# Fitting a nanobody to a helix and a strand

How can one binder hold a helix, a loop and a strand at once? This site on a DUF469 domain-containing protein from Cytophagales mixes greasy side chains, charges of both signs and polar backbone groups. Covering the greasy parts is generally favourable, but a polar group that gives up its water needs a new partner.

The target sequence is: MKDDKEILFRIEFTRKLTEAEQDVAIDSFIDLLETNGLLWGGGGGLTYIMGGLSHKNDDFFNETKVKNLLLRWVNQTPLAASIDFNIDFSD

The starting binder, a 124-residue nanobody, is: QVQLVESGGGLVQAGDSLTLSCAASGRTSSILYLGWFRQHPGKEREFVASIDTDDDSTYYADSVKGRFTISRDDVKNMVYLQMNSLKPEDTAVYYCAALGYSDYSSSDRVKQYWGQGTQVTVSS

The predicted pose of the binder on its target:
């Protein structure tokens, strides 16, 4: 039934970014996703990025690997302050 | 909460070596990554190095690869940055950083914590 393999996430920035800073951060985030075959359904604002990540091929989806990729991105991104995987969109 | 205290900064000559240390305290069992950033005068902080506390995998910025080595002592909750072949371009405030769980509940919230910074100055 819920065979759609997906990670829900919300990343907070350290502060409200300028639009130029947001563009750089989003470009970096998209580069991470493309390199790893991940698809993003979601969006963001000047203080956050959020949504769900899935893989182009469900057979290659690995929840632990995807969470670790996001954790590393946050760890290495100075403007990223936190990430939360406990997102209650579907209730 | 996690508290981080850096030490070991100072003034050195180009080509010298220097070791930075960072003591982590508080909820240290929740730490997933320990690392170092630096901030050059008038610029944003940039990533230098990090170490995964689960498997000790290390990651480095291209500008420091081969010259800097990150390591840790998990018994003492210490992380170290060995800086060899220092250049004037390495002059910066160096910050210890930790990524770890911030909530004692079943939440999956993870935060980046920062130390106060230590100045490294490399004269030519």
């Amino acid at each position: 039934m819920k065979d759609d393999k997906e990670i829900l996430f919300r990343i907070e920035f350290t502060r409200k970014l300028t639009e130029a800073e947001q563009d750089v951060a989003i470009d970096s985030f998209i580069d991470l996703l493309e390199t790893n075959g991940l698809l993003w359904g979601g969006g963001g604002g000047l203080t956050y990025i959020m949504g769900g990540l899935s893989h182009k091929n469900d057979d290659f989806f690995n929840e632990t690997k995807v969470k670790n990729l996001l954790l590393r991105w946050v760890n290495q991104t100075p403007l990223a302050a936190s990430i939360d995987f406990n997102i209650d969109f579907s209730d | 909460q996690v508290q981080l205290v850096e030490s070991g900064g100072g003034l050195v000559q180009a080509g010298d070596s220097l070791t930075l240390s960072c003591a982590a305290s508080g909820r240290t069992s929740s730490i997933l990554y320990l690392g170092w950033f630096r901030q050059h005068p008038g610029k944003e902080r940039e990533f230098v190095a990090s170490i995964d506390t689960d498997d000790d995998s290390t990651y480095y910025a291209d500008s420091v690869k081969g010259r800097f080595t990150i390591s840790r002592d998990d018994v003492k909750n210490m992380v170290y940055l060995q800086m060899n072949s220092l250049k004037p371009e390495d002059t910066a405030v160096y910050y210890c950083a930790a990524l770890g769980y911030s909530d004692y509940s079943s939440s999956d919230r993870v935060k980046q914590y920062w130390g106060q910074g230590t100045q490294v100055t490399v004269s030519s």

All structures and effects on binding here come from computational prediction, not from measurement. Residues are numbered sequentially along each chain, without an antibody numbering scheme. Every mutation is in the binder, and each round is built on and compared with the running best.

## Y59R

Would Y59R count as an affinity-maturing change? No, it sharply erodes predicted affinity.

Y59, in the binder's CDR2 loop, rests against target R72. Arginine would put one positive charge beside another, which may be why the variant cannot be placed reliably on the target. The starting design remains the running best.

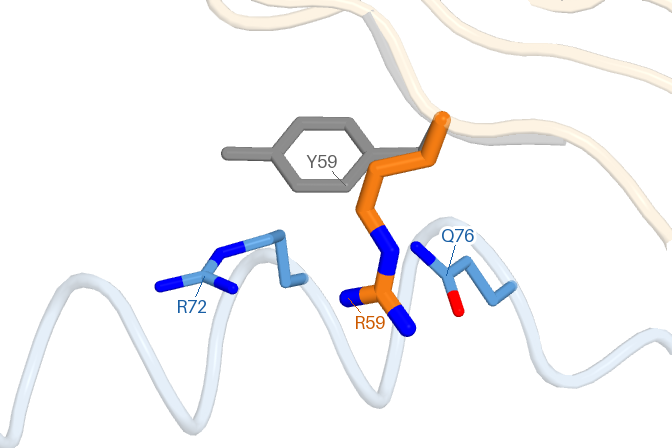
Y59R overlaid on the earlier pose near target R72 and Q76, with the old side chain gray, the new one orange and target residues blue. Dashes in these pictures mark polar contacts in a single prediction; the text follows the consensus of the predictions, so the two can differ.

## Y59K and L99R

What is your call on Y59K with L99R: keep, cut or indifferent? Cut; modelled binding worsens greatly.

Lysine again brings positive charge toward target R72, while arginine replaces a CDR3 leucine that lies against target L71 and N75. No dependable complex emerges, and either mutation could be responsible.

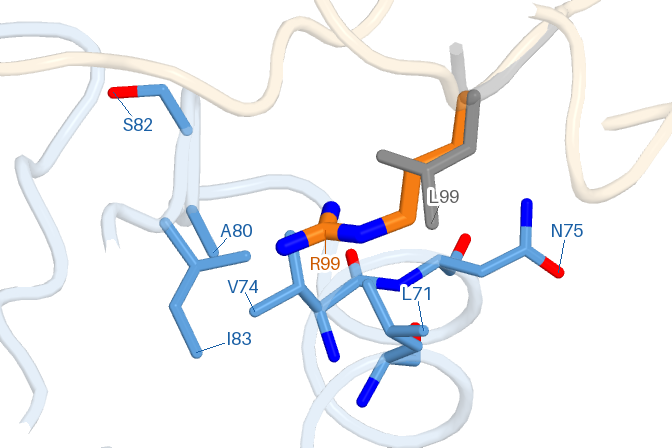
L99R overlaid on the earlier pose, with target residues including L71, V74 and N75.

## Y33E and K111I

Suppose Y33E and K111I go in together: what happens to binding? It is predicted to fall steeply, so both are dropped.

Y33 in CDR1 covers target L71, R72 and N75, and K111 in CDR3 leans on target S82. The variant's placement is uncertain. Stripping an aromatic ring from the helix surface is a plausible cause, but this round cannot separate the mutations.

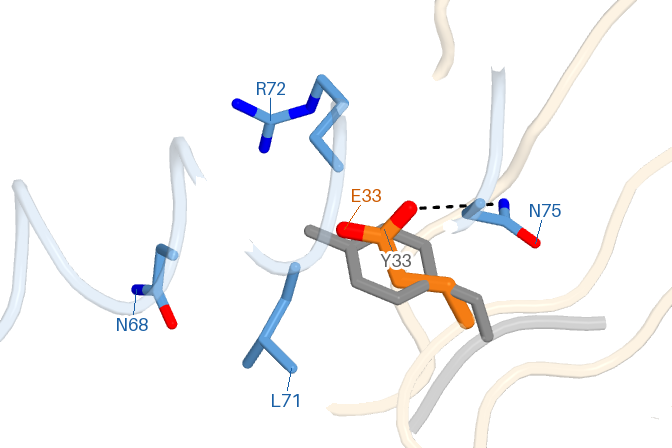
Y33E with target N68, L71, R72 and N75.

## K111P

What verdict would you give K111P? Strongly unfavourable; computed binding goes down, and lysine stays.

Besides touching target S82, K111 sits between binder V110 and Q112, whose backbones hydrogen-bond to target I83 and A81. Proline restricts backbone geometry and probably distorts this strand pairing, although the variant gives no trustworthy structure to check.

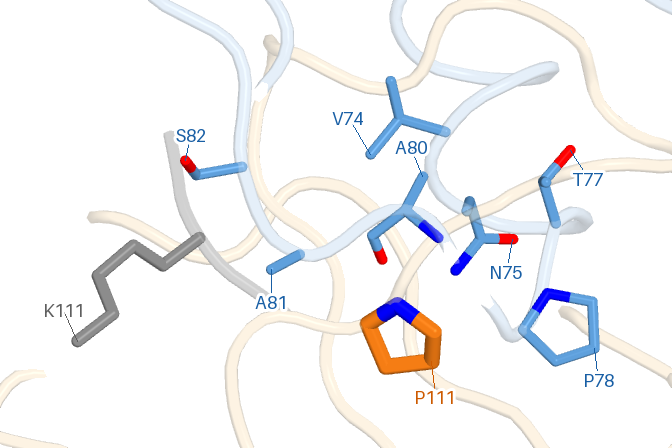
K111P overlaid on the earlier pose, with target residues including A80, A81 and S82.

## Y59F

Is Y59F harmful or helpful to the complex? Neither; the prediction is roughly neutral.

Phenylalanine lies against target R72 as tyrosine does. Taken with Y59R, this suggests that the ring matters more than its hydroxyl, as fits an aromatic face meeting arginine. The running best keeps Y59.

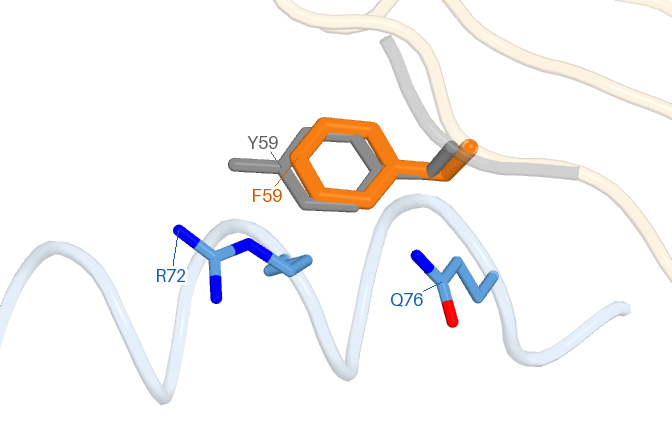
Y59F with target R72 and Q76.

## K111E

Does K111E weaken or strengthen binding? It strengthens predicted binding and enters the running best.

Where lysine presses on target S82, glutamate only grazes A81 and S82. Nearby, however, binder R109 gains a hydrogen bond to target S82. The benefit may therefore be indirect, with the charge reversal helping CDR3 settle along the strand.

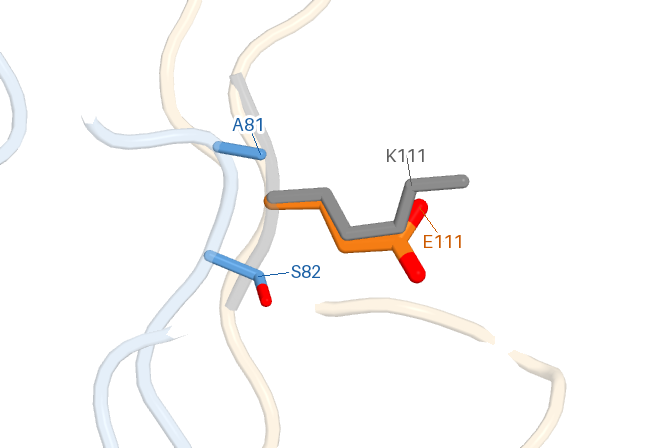
K111E with target A81 and S82.

## L32F and R109K

Would L32F with R109K mature affinity? No, expected affinity drops heavily, and neither is kept.

L32 in CDR1 touches target L71, while R109 in CDR3 contacts target S82 and D84. The variant finds no convincing position. Phenylalanine may crowd the helix, or lysine may fail to replace arginine's hydrogen bonding.

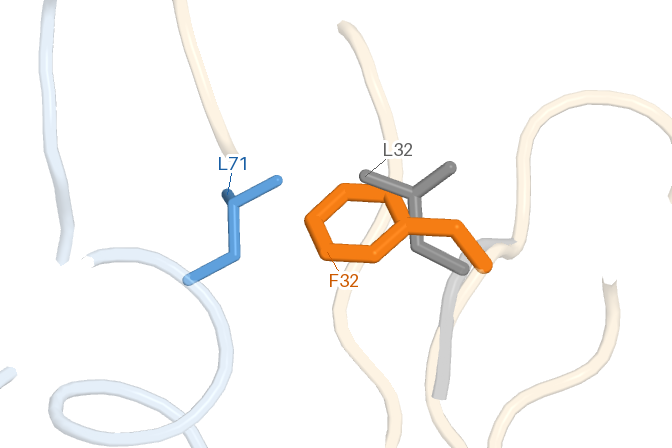
L32F overlaid on the earlier pose beside target L71.

## S106T and D108E

Keep, cut or indifferent for S106T with D108E? Indifferent; modelled binding is flat.

In CDR3, residue 106 just brushes target N86 as either serine or threonine. E108 retains the backbone hydrogen bond and packing with target F85, adding a salt bridge to K67 and contact with N86. These additions bring no evident gain, and the running best is unchanged.

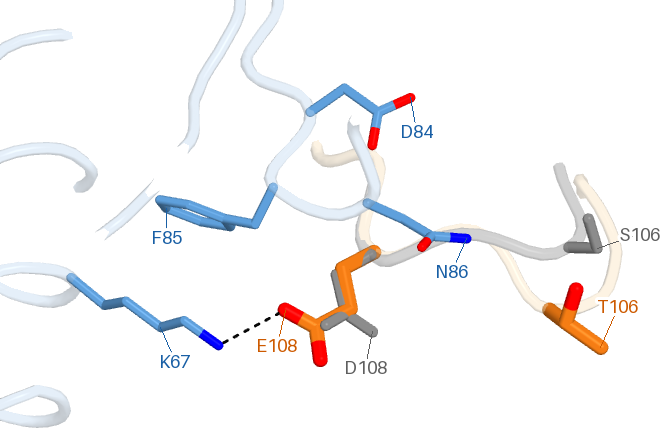
D108E and S106T with target K67, D84, F85 and N86.

## L99F

If L99F is introduced, what happens to binding? The prediction is a large decrease, so leucine stays.

L99 fits against target L71 and N75, whereas the phenylalanine variant has no reliable docked arrangement. Both side chains are hydrophobic, so the likely problem is the ring's size or shape.

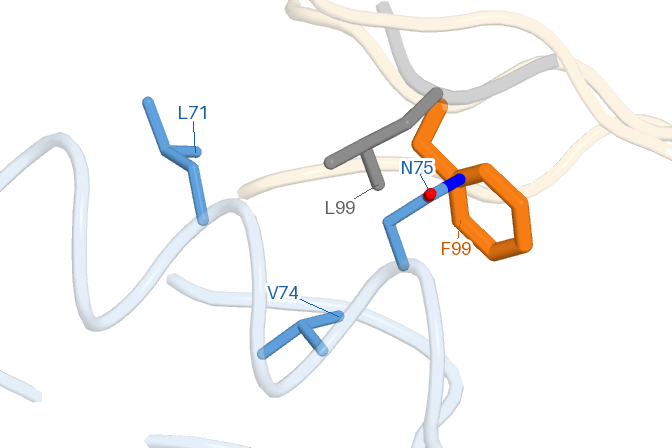
L99F overlaid on the earlier pose near target L71, V74 and N75.

## Y33Q

How would you judge Y33Q? Unfavourable; computed binding goes far down, and tyrosine is retained.

In the running best, Y33 lies over target R72 and N75. With glutamine, the binding mode becomes uncertain. Since this lone, uncharged replacement is so costly, the helix seems to need the broad ring.

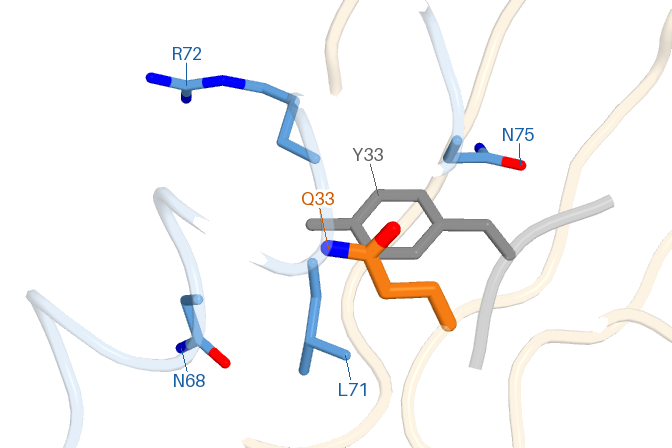
Y33Q with target N68, L71, R72 and N75.

## G100A and Q112R

Are G100A and Q112R harmful or helpful together? Helpful to predicted binding; both join the running best.

In CDR3, Q112 hydrogen-bonds to the side chain and backbone of target N75. Arginine instead bonds to the backbone of target V74, N75, T77 and A80, while preserving the main-chain pairing with A81. Its guanidinium group suits the carbonyl oxygens exposed where a helix ends. Binder L99 also gains contact with target V74, and framework residue F37 loses target Q76.

Binder residue 100 has no lasting target contact before or after. Arginine offers the visible explanation, but alanine could contribute by stiffening the loop, so the credit belongs to the pair.

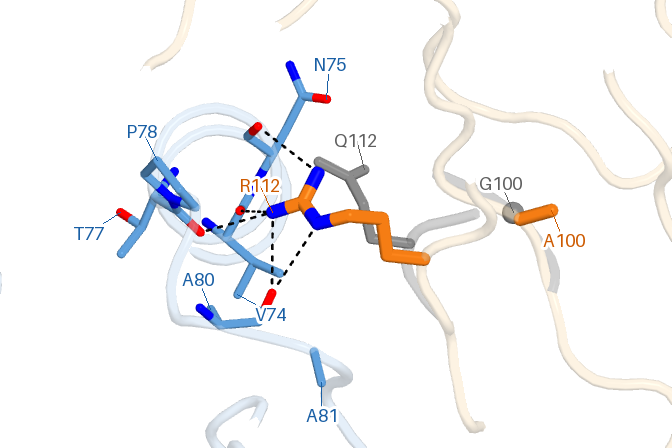
Q112R and G100A with target V74, N75, T77, P78, A80 and A81.

## D108E

Does D108E alone weaken or strengthen binding? Neither; modelled binding holds steady.

By now D108 already forms a salt bridge with target K67, alongside its backbone bond and packing with F85. The longer glutamate simply reproduces these interactions, and aspartate stays.

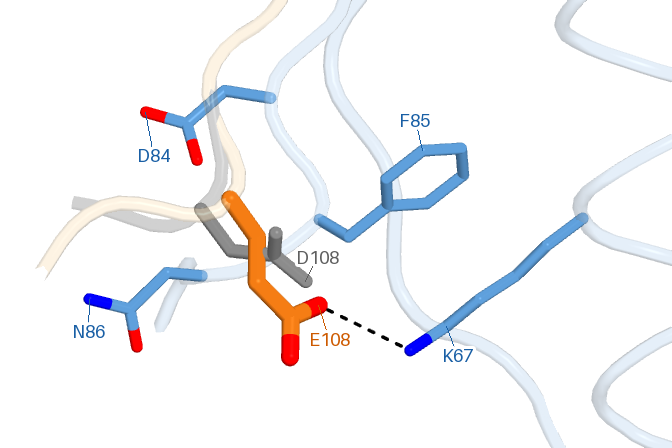
D108E with target K67, D84, F85 and N86.

## D108P and R112Y

Is D108P with R112Y an affinity-maturing combination? No, it severely erodes predicted affinity and is discarded.

Proline removes the charge facing target K67 and could upset backbone pairing with F85. Tyrosine cannot match arginine's spread of hydrogen bonds at the end of the target helix. With no credible complex to inspect, either explanation remains possible.

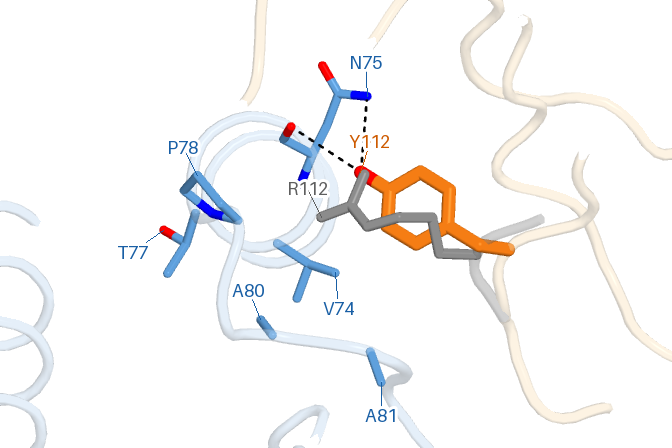
R112Y with target residues including V74, N75, T77 and A80.

## V110A

What is the call on V110A: keep, cut or indifferent? Keep; computed binding improves, giving a new running best.

Alanine gives up valine's contact with target L71 but preserves the backbone bond to I83. Elsewhere in CDR3, R109 gains a salt bridge with target D84 and E111 settles against target S82, while D108 loses its packing on target F85. The smaller side chain may let the paired strands sit more comfortably.

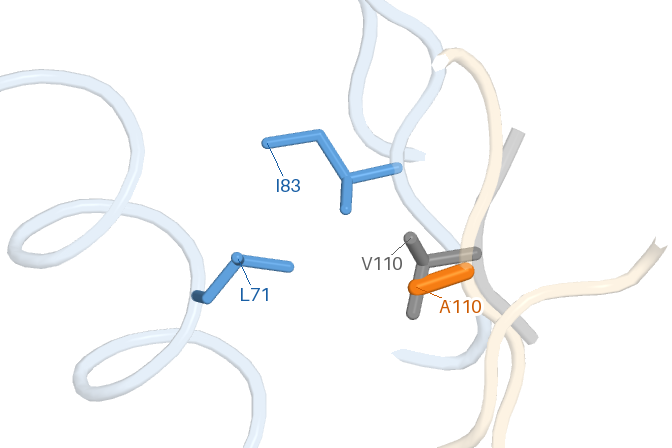
V110A with target L71 and I83.

## R112P

What happens to binding when R112P goes in? It is expected to decrease greatly, so arginine stays.

Proline still touches target A81, but the hydrogen bonds to V74, N75, T77 and A80 vanish, as does the backbone pairing with A81. Binder E111 also slips off target S82. Proline has no hydrogen-bond donor in its side chain or backbone, which probably explains the cost.

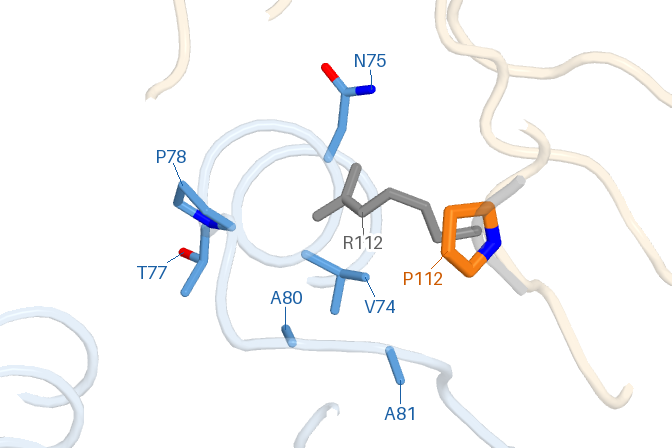
R112P with target V74, N75, T77, P78, A80 and A81.

## R109K

What verdict does R109K earn by itself? Neutral; predicted binding is flat, and R109 remains.

Lysine stays against target D84 without the salt bridge, and binder E111 loses its contact with target S82. Neither interaction therefore looks essential. The result also casts suspicion on L32F in the earlier pair, although the surrounding design has since changed.

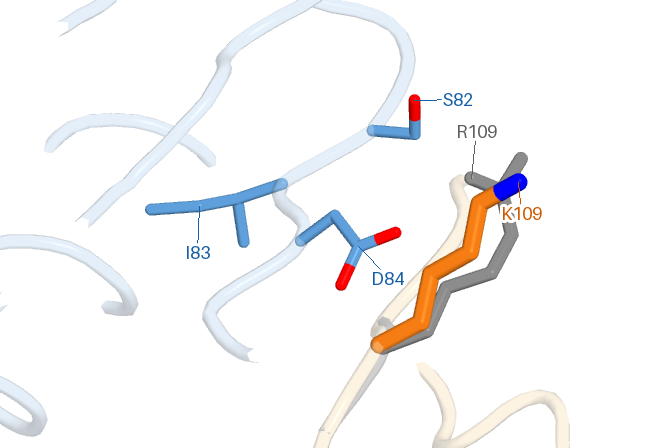
R109K with target S82, I83 and D84.

## S107M

Does S107M harm or help the complex? Neither; modelled binding is about the same.

At this CDR3 position, serine and methionine alike only skim target F85. The added hydrophobic surface apparently finds little to cover, and serine is kept.

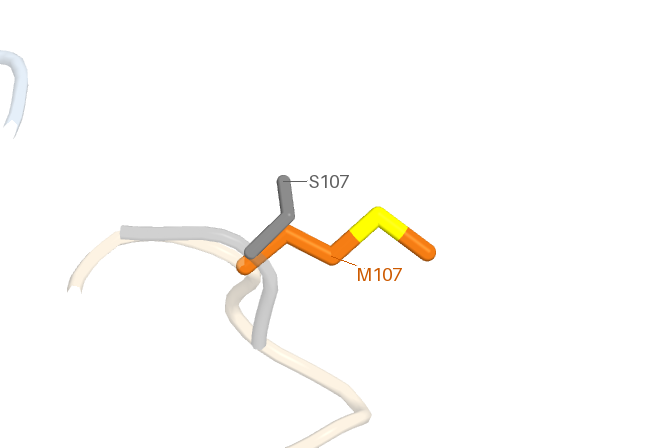
S107M, with no target residue close enough to be drawn.

## L99I and R112E

Do L99I and R112E weaken or strengthen binding? They weaken it drastically in the prediction, and both are left behind.

The variant cannot be positioned with confidence. Isoleucine branches nearer the backbone than leucine and may fit poorly against target L71, V74 and N75. Glutamate would face the target's carbonyl oxygens with a negative charge in place of arginine's donors. Either or both could matter.

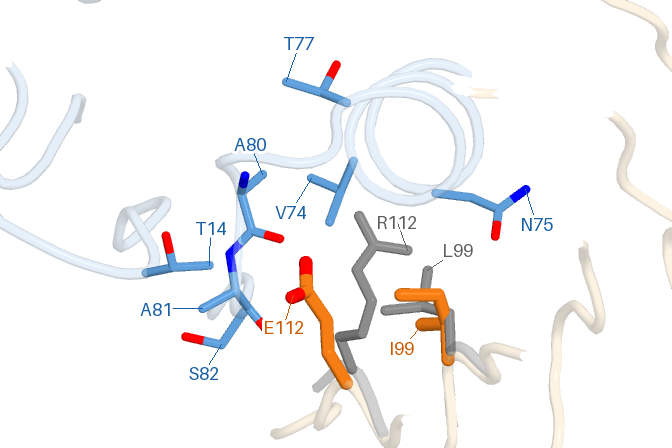
R112E and L99I overlaid on the earlier pose, with target residues including V74, N75, T77 and A80.

## S107Q

Would S107Q mature affinity? No, predicted affinity stays flat.

Serine scarcely reaches target F85, whereas the glutamine variant makes a backbone-mediated hydrogen bond with target K67. That bond may only repay the cost of displacing water. The running best keeps serine.

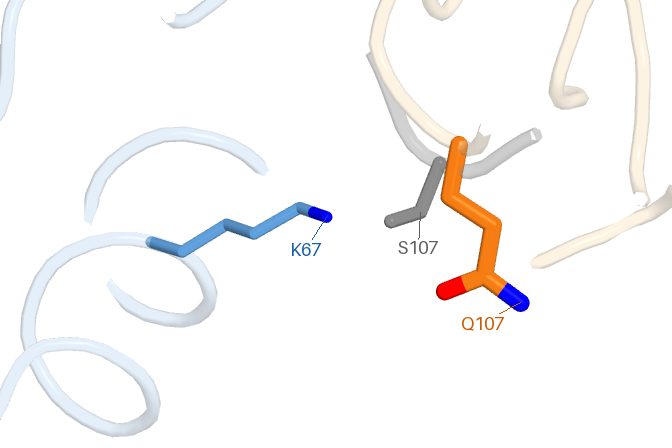
S107Q with target K67.

## What this target wants from a binder

The best design overall carries G100A, V110A, K111E and Q112R. It is predicted to bind far better than the starting nanobody, with a confidently modelled interface.

Its sequence is: QVQLVESGGGLVQAGDSLTLSCAASGRTSSILYLGWFRQHPGKEREFVASIDTDDDSTYYADSVKGRFTISRDDVKNMVYLQMNSLKPEDTAVYYCAALAYSDYSSSDRAERYWGQGTQVTVSS

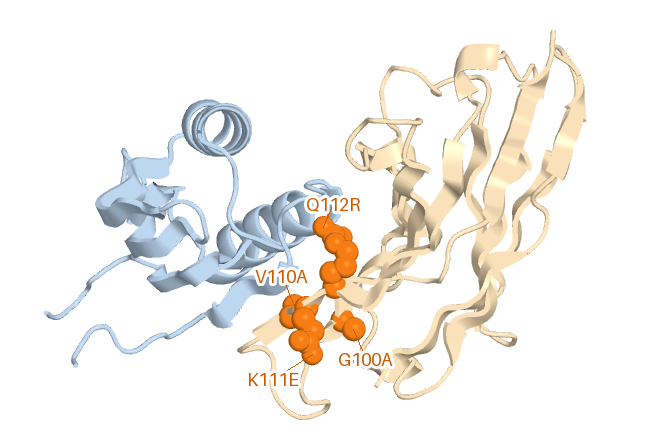
The whole final complex, with the target pale blue, the binder pale orange and side chains that differ from the start as orange spheres.

Against the target helix, the predictions favour closely fitted hydrophobic and aromatic side chains. Binder L32 and L99 meet target L71, Y33 spreads over target L71, R72 and N75, and either tyrosine or phenylalanine at binder position 59 suits target R72. Where the helix ends, they favour arginine at binder position 112 donating hydrogen bonds to the target backbone, a gain seen only together with alanine at 100.

Along the target strand, they favour backbone pairing from binder positions 108, 110 and 112 to target F85, I83 and A81, with a small alanine at 110 and glutamate at 111. Binder positions 106 to 109 allow some variety, but extra contacts there bring no clear predicted benefit.

The predictions argue against proline in this paired stretch of the binder, positive charge at 59, loss of the ring at 33 and a bulky aromatic at 99.